# Editing a minibinder against a BrnT family toxin

A tyrosine near the N-terminus of the target, a bacterial BrnT family toxin, stood out in the binding site: several parts of an 87-residue minibinder converged on it. All structures and outcomes here were computed rather than measured, so each binding effect is a prediction.

Target sequence: MYFEWDEKKNKTNIKKHGISFEEACQIFTDPHLLLIPDPCDSEERWNAIGFVETILFVVYTERNDGTLRIISARKANKEEINGYKNNDFRRN

Starting binder: RYLLVEVDVTDKDGKEITIPVVIDEEKLNVYGGIDKKAKVEKVIKDGDRRTVTAVITKNGKKFRLTFNLIKTSKGLELKSVKVEQLN

Computed backbone of the complex, before any changes:
């Protein structure tokens, strides 16, 4: 699975949120990853909520070749954590 | 561009651990776990082949990971990974 990002945005994201894109993309190995489409613009964006060391909220787009472009990453808030924990499609 | 792979490891206690690892295709830097850049011990380039050895800490345990990669027209592909627990 391949990722890309703007390095200036990565540095800004580290300063603002303490999360690097190198770390953020690791949530895509989470078998409980929650994907939510974001219809807010003409470029189709997705919100991913997943766990590595903590639950992260990651905004990304998919390129035509299947490469995922990371736009932003931060720790999930309380409602997002609750949504992630309640997304239990493997139980009952 | 960056390559994400999963490394499945059985530790010395018999516990199974999955380690997500990110490899920078150009610089061959290695990232594992949150907020940590792995210590890269060795990089060998031989034609299209790349061998990268890095140390990652997961759950208080140290692992030496040796990635055997090949450069293709589609990007870097992982051929195998060798795992050695250090502690």
């Amino acid at each position: 699975m391949y990722f890309e990002w703007d390095e200036k945005k990565n540095k800004t994201n580290i300063k603002k949120h303490g999360i690097s894109f190198e770390e953020a993309c690791q949530i895509f190995t989470d078998p409980h990853l929650l994907l939510i489409p974001d219809p807010c613009d003409s470029e189709e964006r997705w919100n991913a909520i997943g766990f590595v060391e903590t639950i992260l909220f990651v905004v990304y787009t998919e390129r035509n070749d299947g490469t995922l472009r990371i736009i932003s990453a931060r720790k999930a808030n309380k409602e997002e954590i609750n949504g992630y924990k309640n997304n239990d499609f493997r139980r009952n | 561009r960056y390559l994400l792979v999963e490394v499945d490891v059985t530790d010395k206690d018999g516990k199974e651990i999955t380690i997500p690892v990110v490899i920078d295709e150009e610089k061959l830097n290695v990232y594992g776990g949150i907020d940590k850049k792995a210590k890269v011990e060795k990089v060998i380039k031989d034609g299209d082949r790349r061998t990268v050895t890095a140390v990652i800490t997961k759950n208080g345990k140290k692992f030496r990971l040796t990635f055997n990669l090949i450069k293709t027209s589609k990007g870097l592909e992982l051929k195998s990974v060798k795992v050695e627990q250090l502690n």

The binder's first strand paired with the target's, with backbone hydrogen bonds from binder Y2 to target F3 and from binder L4 to target M1. Binder R1, L3, E25 and L76 met that tyrosine, target Y2. Binder L4, E6, P20, V22 and Y31 lay against the target's helical stretch from E22 to T29.

Each trial edited the template, meaning the best design so far, and was compared with it.

## 1. Y2K+E6M+G32Y+I34V

When Y2K+E6M+G32Y+I34V was introduced into the template, predicted binding declined sharply. Binder K2 kept the strand pairing and the contact with target W5, and replaced a hydrogen bond to target E7 with a salt bridge. Binder M6 still met target T29, Y32 stayed peripheral and V34 gained packing against target E23 and E53, while binder L4 lost target F28. Lysine may have covered W5 less well than an aromatic ring, though that edit was not isolated.

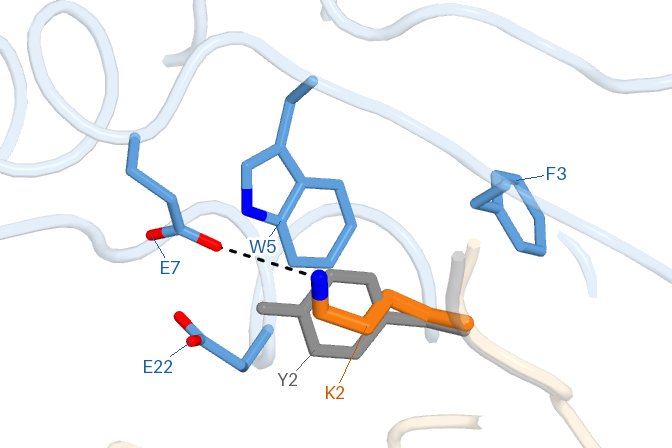
Binder Y2K beside target F3, W5 and E7, with the old side chain gray, the new one orange and target residues blue. Dashes in these pictures mark polar contacts in a single prediction; the text follows the consensus of the predictions, so the two can differ.

## 2. E25L+I34V+D35H+E77R

After E25L+I34V+D35H+E77R, computed binding deteriorated. Binder L25 still lay against target Y2, and R77 added a hydrogen bond to it. Binder V34 reached target E23, V52 and E53, and binder H35 also met E23. However, binder R1 lost its hold on target T67, and L4 lost target F28. These losses may have outweighed the gains.

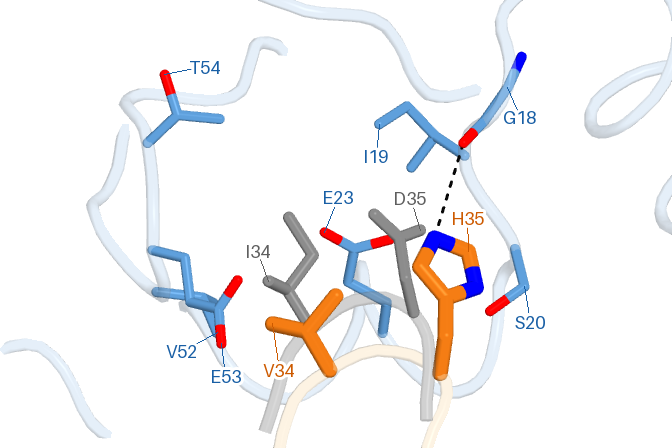
Binder I34V and D35H near target E23, V52 and E53.

## 3. P20T+Y31T

For the P20T+Y31T variant, binding was predicted to be far weaker. Binder P20 had spanned target Q26 and T29, whereas threonine reached only Q26. Binder T31 still met target E22. Nearby, binder V22 lost target Q26, and L4 exchanged target F28 for C25. Replacing both rings with small polar side chains probably loosened the fit along the helix.

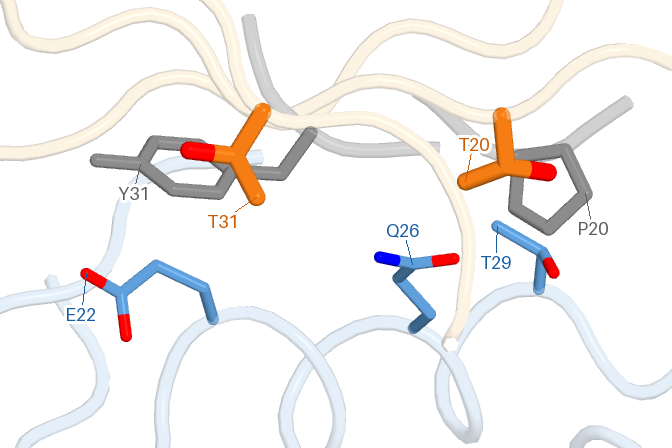
Binder P20T and Y31T with target E22, Q26 and T29.

## 4. P20I+Y31F

When P20I+Y31F was modeled, the complex was destabilized. Binder I20 retained target Q26 and T29, F31 retained target E22, and L4 again exchanged target F28 for C25. Such similar contacts did not readily explain the decline. It was milder than with the threonines, suggesting that nonpolar bulk suited at least one of these positions better.

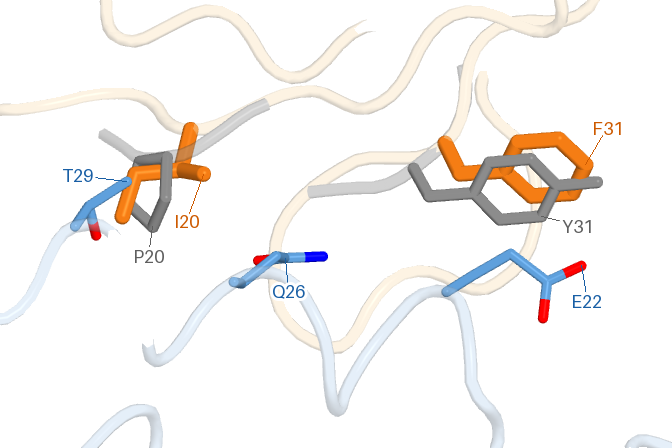
Binder P20I and Y31F with target E22, Q26 and T29.

## 5. L3V+L4P+D35V+G75L

Introducing L3V+L4P+D35V+G75L greatly reduced predicted binding, and the binder could not be placed reliably. In the template, L3 had rested on target Y2 and L4 had hydrogen-bonded to the backbone of target M1, while binder D35 and G75 made little contact. Proline lacks an amide hydrogen and fits strands poorly, so disrupted pairing was a plausible, though unisolated, cause.

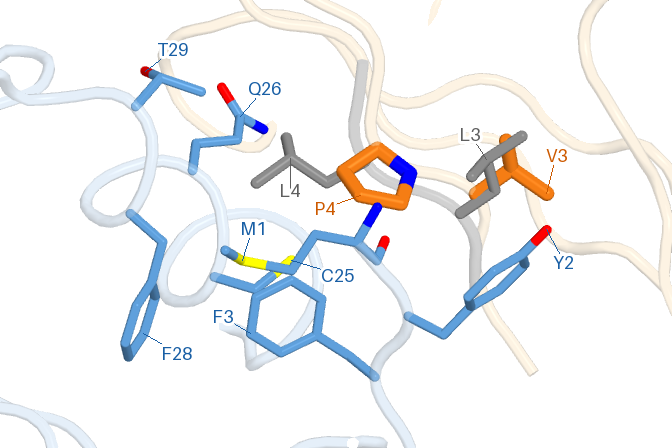
Binder L4P and L3V, laid onto the template's pose, near target M1, Y2, F3 and Q26.

## 6. L4F+I34T

Modeled binding deteriorated greatly after L4F+I34T. Binder F4 kept the backbone bond to target M1 and contact with target F3 and T29, but leaned on target M1 and C25 in place of Q26 and F28. Binder V22 also lost target Q26, while T34, like isoleucine, only grazed target E53. The larger ring may have fitted poorly between the target's strand and helix.

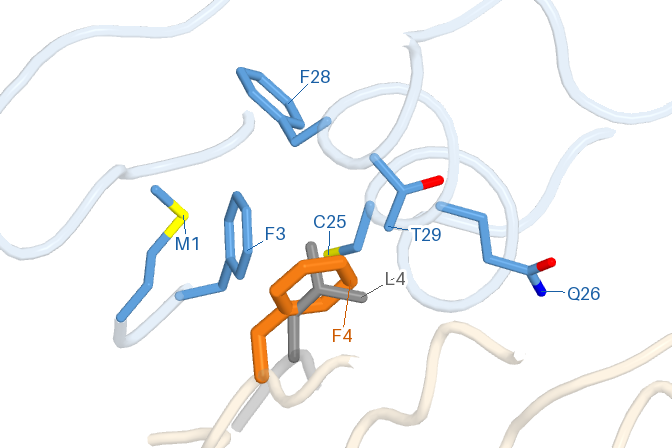
Binder L4F among target M1, F3, C25, Q26, F28 and T29.

## 7. E25F+G33E

The E25F+G33E variant was expected to bind much more weakly, and its placement was uncertain. Binder E25 had touched target Y2, while G33 had no stable partner. A glutamate in the binder loop near target E23 and E53 might have been repelled, or the loop might have needed glycine's flexibility, but neither idea could be checked.

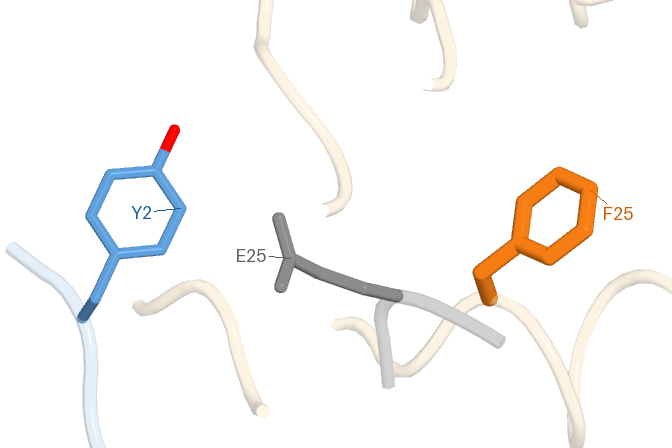
Binder E25F beside target Y2.

## 8. L4I+P20T

Modeling L4I+P20T strongly destabilized the complex, leaving no dependable arrangement. Binder L4 and P20 had both covered target Q26 and T29. Isoleucine matches leucine in size but branches closer to the backbone, so it may have filled that space differently. P20T had already appeared in an unfavorable trial and could also have been responsible.

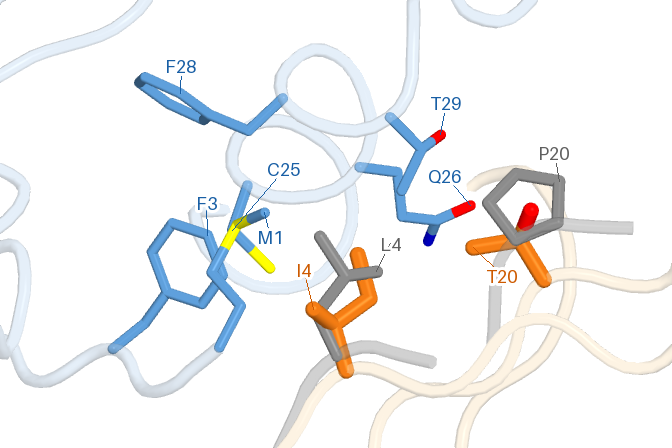
Binder L4I and P20T near target F3, Q26 and T29.

## 9. V22H+Y31I

With V22H+Y31I in the template, predicted binding fell steeply, and no trustworthy binding mode emerged. Binder V22 had sat against target C25 and Q26, and Y31 against target E22. A larger, more polar histidine may have crowded the helix, and losing the tyrosine ring may have contributed.

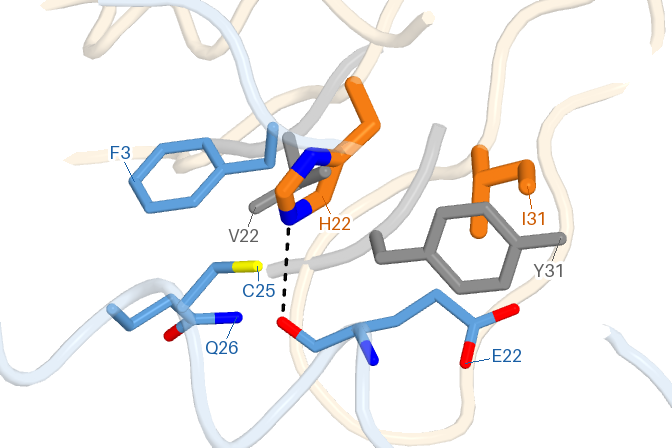
Binder V22H and Y31I near target E22, C25 and Q26.

## 10. Y2S+Y31W+G33N+L76W

After Y2S+Y31W+G33N+L76W, computed binding was far poorer, with the binder's position unresolved. Serine removed the ring that had lain against target W5 and carried a hydroxyl to target E7. The tryptophans added bulk where the binder had met target E22 and Y2, and asparagine replaced a flexible loop glycine. Any of these could have mattered.

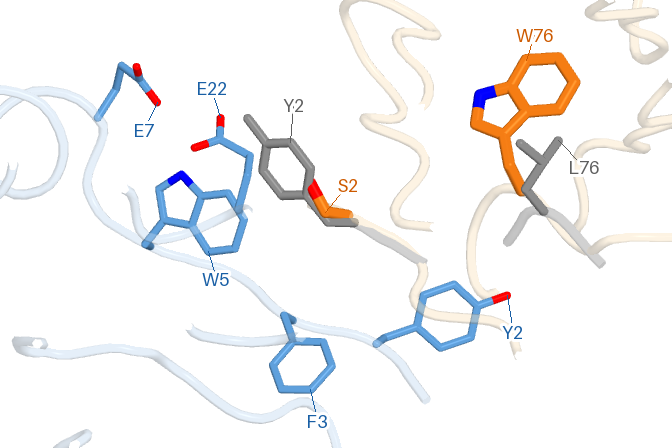
Binder Y2S and L76W with target Y2, F3, W5 and E7.

## 11. Y2I+Y31M+G33T+D35H

For Y2I+Y31M+G33T+D35H, the prediction was a large loss of binding, and the new contacts could not be read with confidence. The binder gave up the tyrosines that had faced target W5, E7 and E22, along with its loop glycine. The result fitted a preference for those residues without showing which mattered most. The starting design remained the template.

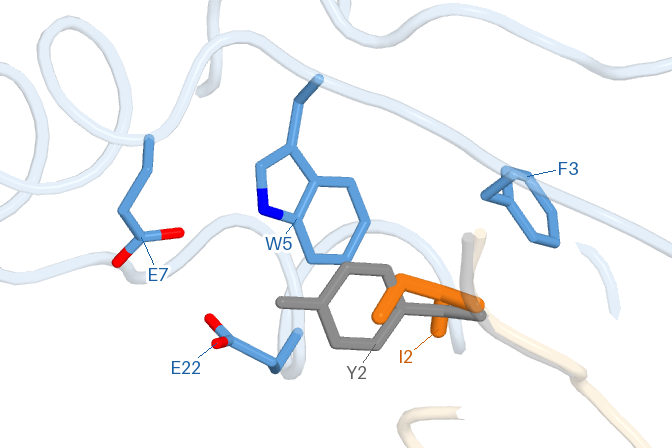
Binder Y2I near target F3, W5 and E7.

## 12. E6T+I34R+K36P+F67L

When E6T+I34R+K36P+F67L was modeled, the complex was stabilized, and this variant became the template. Binder I34 had only brushed target E53, whereas R34 lay against target E23 and E53 and formed a salt bridge with E23, despite approaching the positive target K75. Binder T6 kept target T29, and binder P36 and L67 made no lasting contact. Engaging the acidic patch was the likeliest benefit, though no edit was tested alone. Binder L4 lost target F28 here too, suggesting that contact was dispensable.

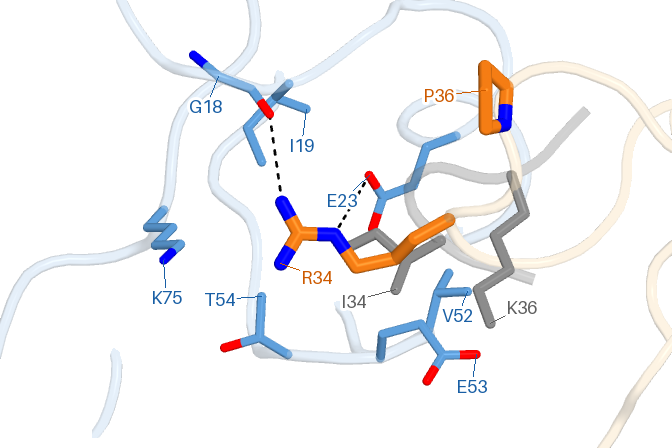
Binder I34R and K36P near target E23, E53 and K75.

## 13. G32T+R34S

When G32T+R34S was introduced, predicted binding improved, and both edits were carried into the template. Binder S34 gave up the salt bridge but stayed against target E23 and E53, hydrogen-bonding to E53 through both backbone and side chain. Binder T32 only skimmed target Q26, though in this design the backbone of binder G33 bonded to it. Close hydrogen bonds and relief from repulsion by target K75 may have outweighed the lost charge pair.

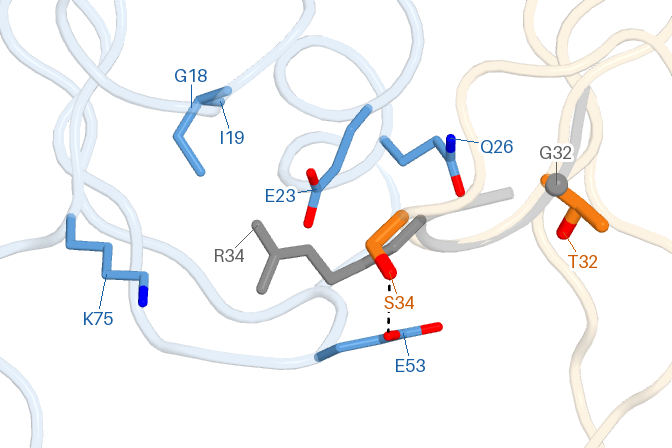
Binder R34S and G32T near target E23, Q26, E53 and K75.

## 14. R1M+E25G+G33P+E77D

Computed binding dropped heavily after R1M+E25G+G33P+E77D, and no convincing complex was obtained. Binder R1 and E25 had flanked target Y2, with binder E77 at its fringe, and R1 had hydrogen-bonded to target T67. The edits probably thinned that cluster, while proline may have distorted the binder loop where G33 had bonded to target Q26.

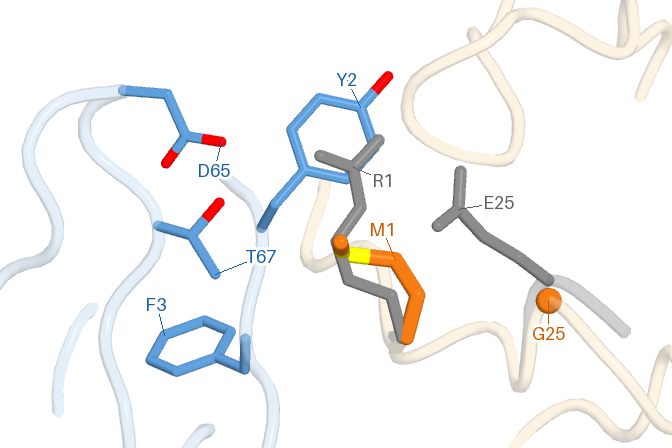
Binder R1M and E25G near target Y2, D65 and T67.

## 15. G33V+S34E

For the G33V+S34E variant, expected binding was much weaker. Binder V33 touched target Q26, V52 and E53 but lacked glycine's backbone hydrogen bond to Q26. Binder E34 lost serine's packing and hydrogen bonds and set a negative charge beside target E53. The added nonpolar contact apparently could not offset the lost bonds and the repulsion.

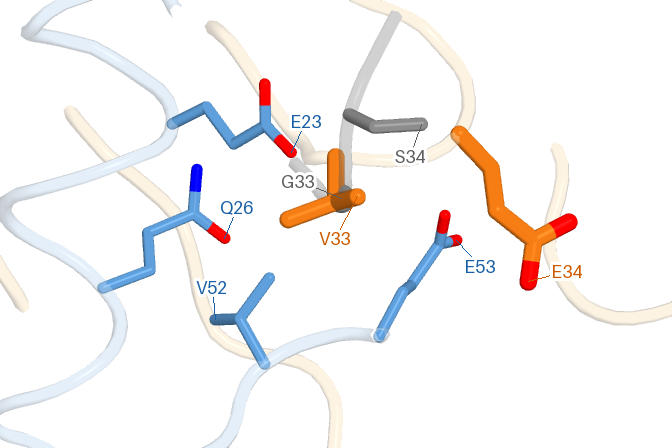
Binder G33V and S34E with target E23, Q26, V52 and E53.

## 16. P20D+T32H+G33Q+L76V

With P20D+T32H+G33Q+L76V, the modeled complex was greatly destabilized. Binder D20 hydrogen-bonded to target T29 but left Q26. Binder Q33 and V76 kept their backbone bonds, H32 stayed marginal, and binder Y2 gained packing with target F3. As Q33 settled against target V52 and E53, binder S34 lost its packing on E53, and binder T6 lost target T29. The new contacts seemed to come at the expense of established ones.

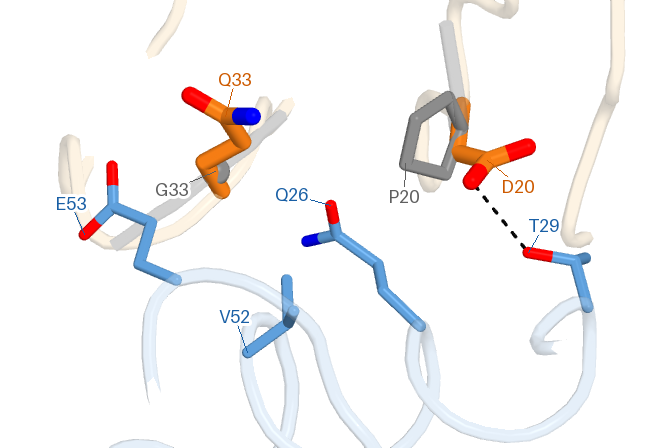
Binder G33Q and P20D with target Q26, T29, V52 and E53.

## 17. P20Q+V22L+G33Y+L76Y

Introducing P20Q+V22L+G33Y+L76Y sharply lowered predicted binding. Binder Q20 traded packing on target T29 for a hydrogen bond, and L22 shifted from target Q26 to E22. Binder Y33 engaged target E23 and E53 but lost the bond to Q26, while Y76 kept its backbone bond to target Y2. Binder L4 lost target Q26 and T29, and T6 also lost T29, suggesting that the bulkier side chains had pushed the first strand off the helix.

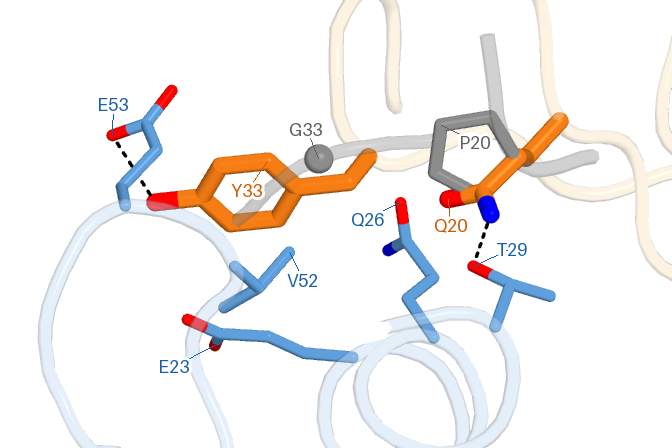
Binder G33Y and P20Q near target E23, Q26, T29 and E53.

## The resulting design

The best design came from trial 13. It carried E6T+G32T+I34S+K36P+F67L and was predicted to bind far better than the starting binder.

Final binder: RYLLVTVDVTDKDGKEITIPVVIDEEKLNVYTGSDPKAKVEKVIKDGDRRTVTAVITKNGKKFRLTLNLIKTSKGLELKSVKVEQLN

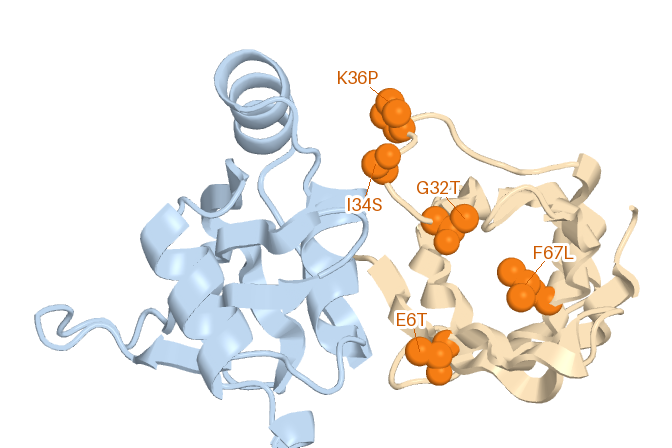
The whole final complex, with the target pale blue, the binder pale orange and side chains that differ from the start as orange spheres.

## What this target wants

The predictions favored a binder strand paired with target M1 and F3, carrying tyrosine at position 2 for target W5 and E7, and leucine at 4 between the target's strand and helix. Compact binder P20 and V22 and aromatic Y31 covered the helix, while binder R1, L3, E25 and the backbone of L76 held target Y2. Both gains involved a polar residue at binder position 34, facing target E23 and E53. The preferred loop had glycine at 33 and a small hydrogen-bond donor, serine, at 34.

The predictions disfavored variants that reshaped binder L4, replaced P20 or either interface tyrosine, enlarged positions 22 or 33, or put negative charge near target E53. Extra contacts did not pay when they displaced existing ones along target Q26 and T29. Since every trial combined edits, these preferences for individual positions remain inferences.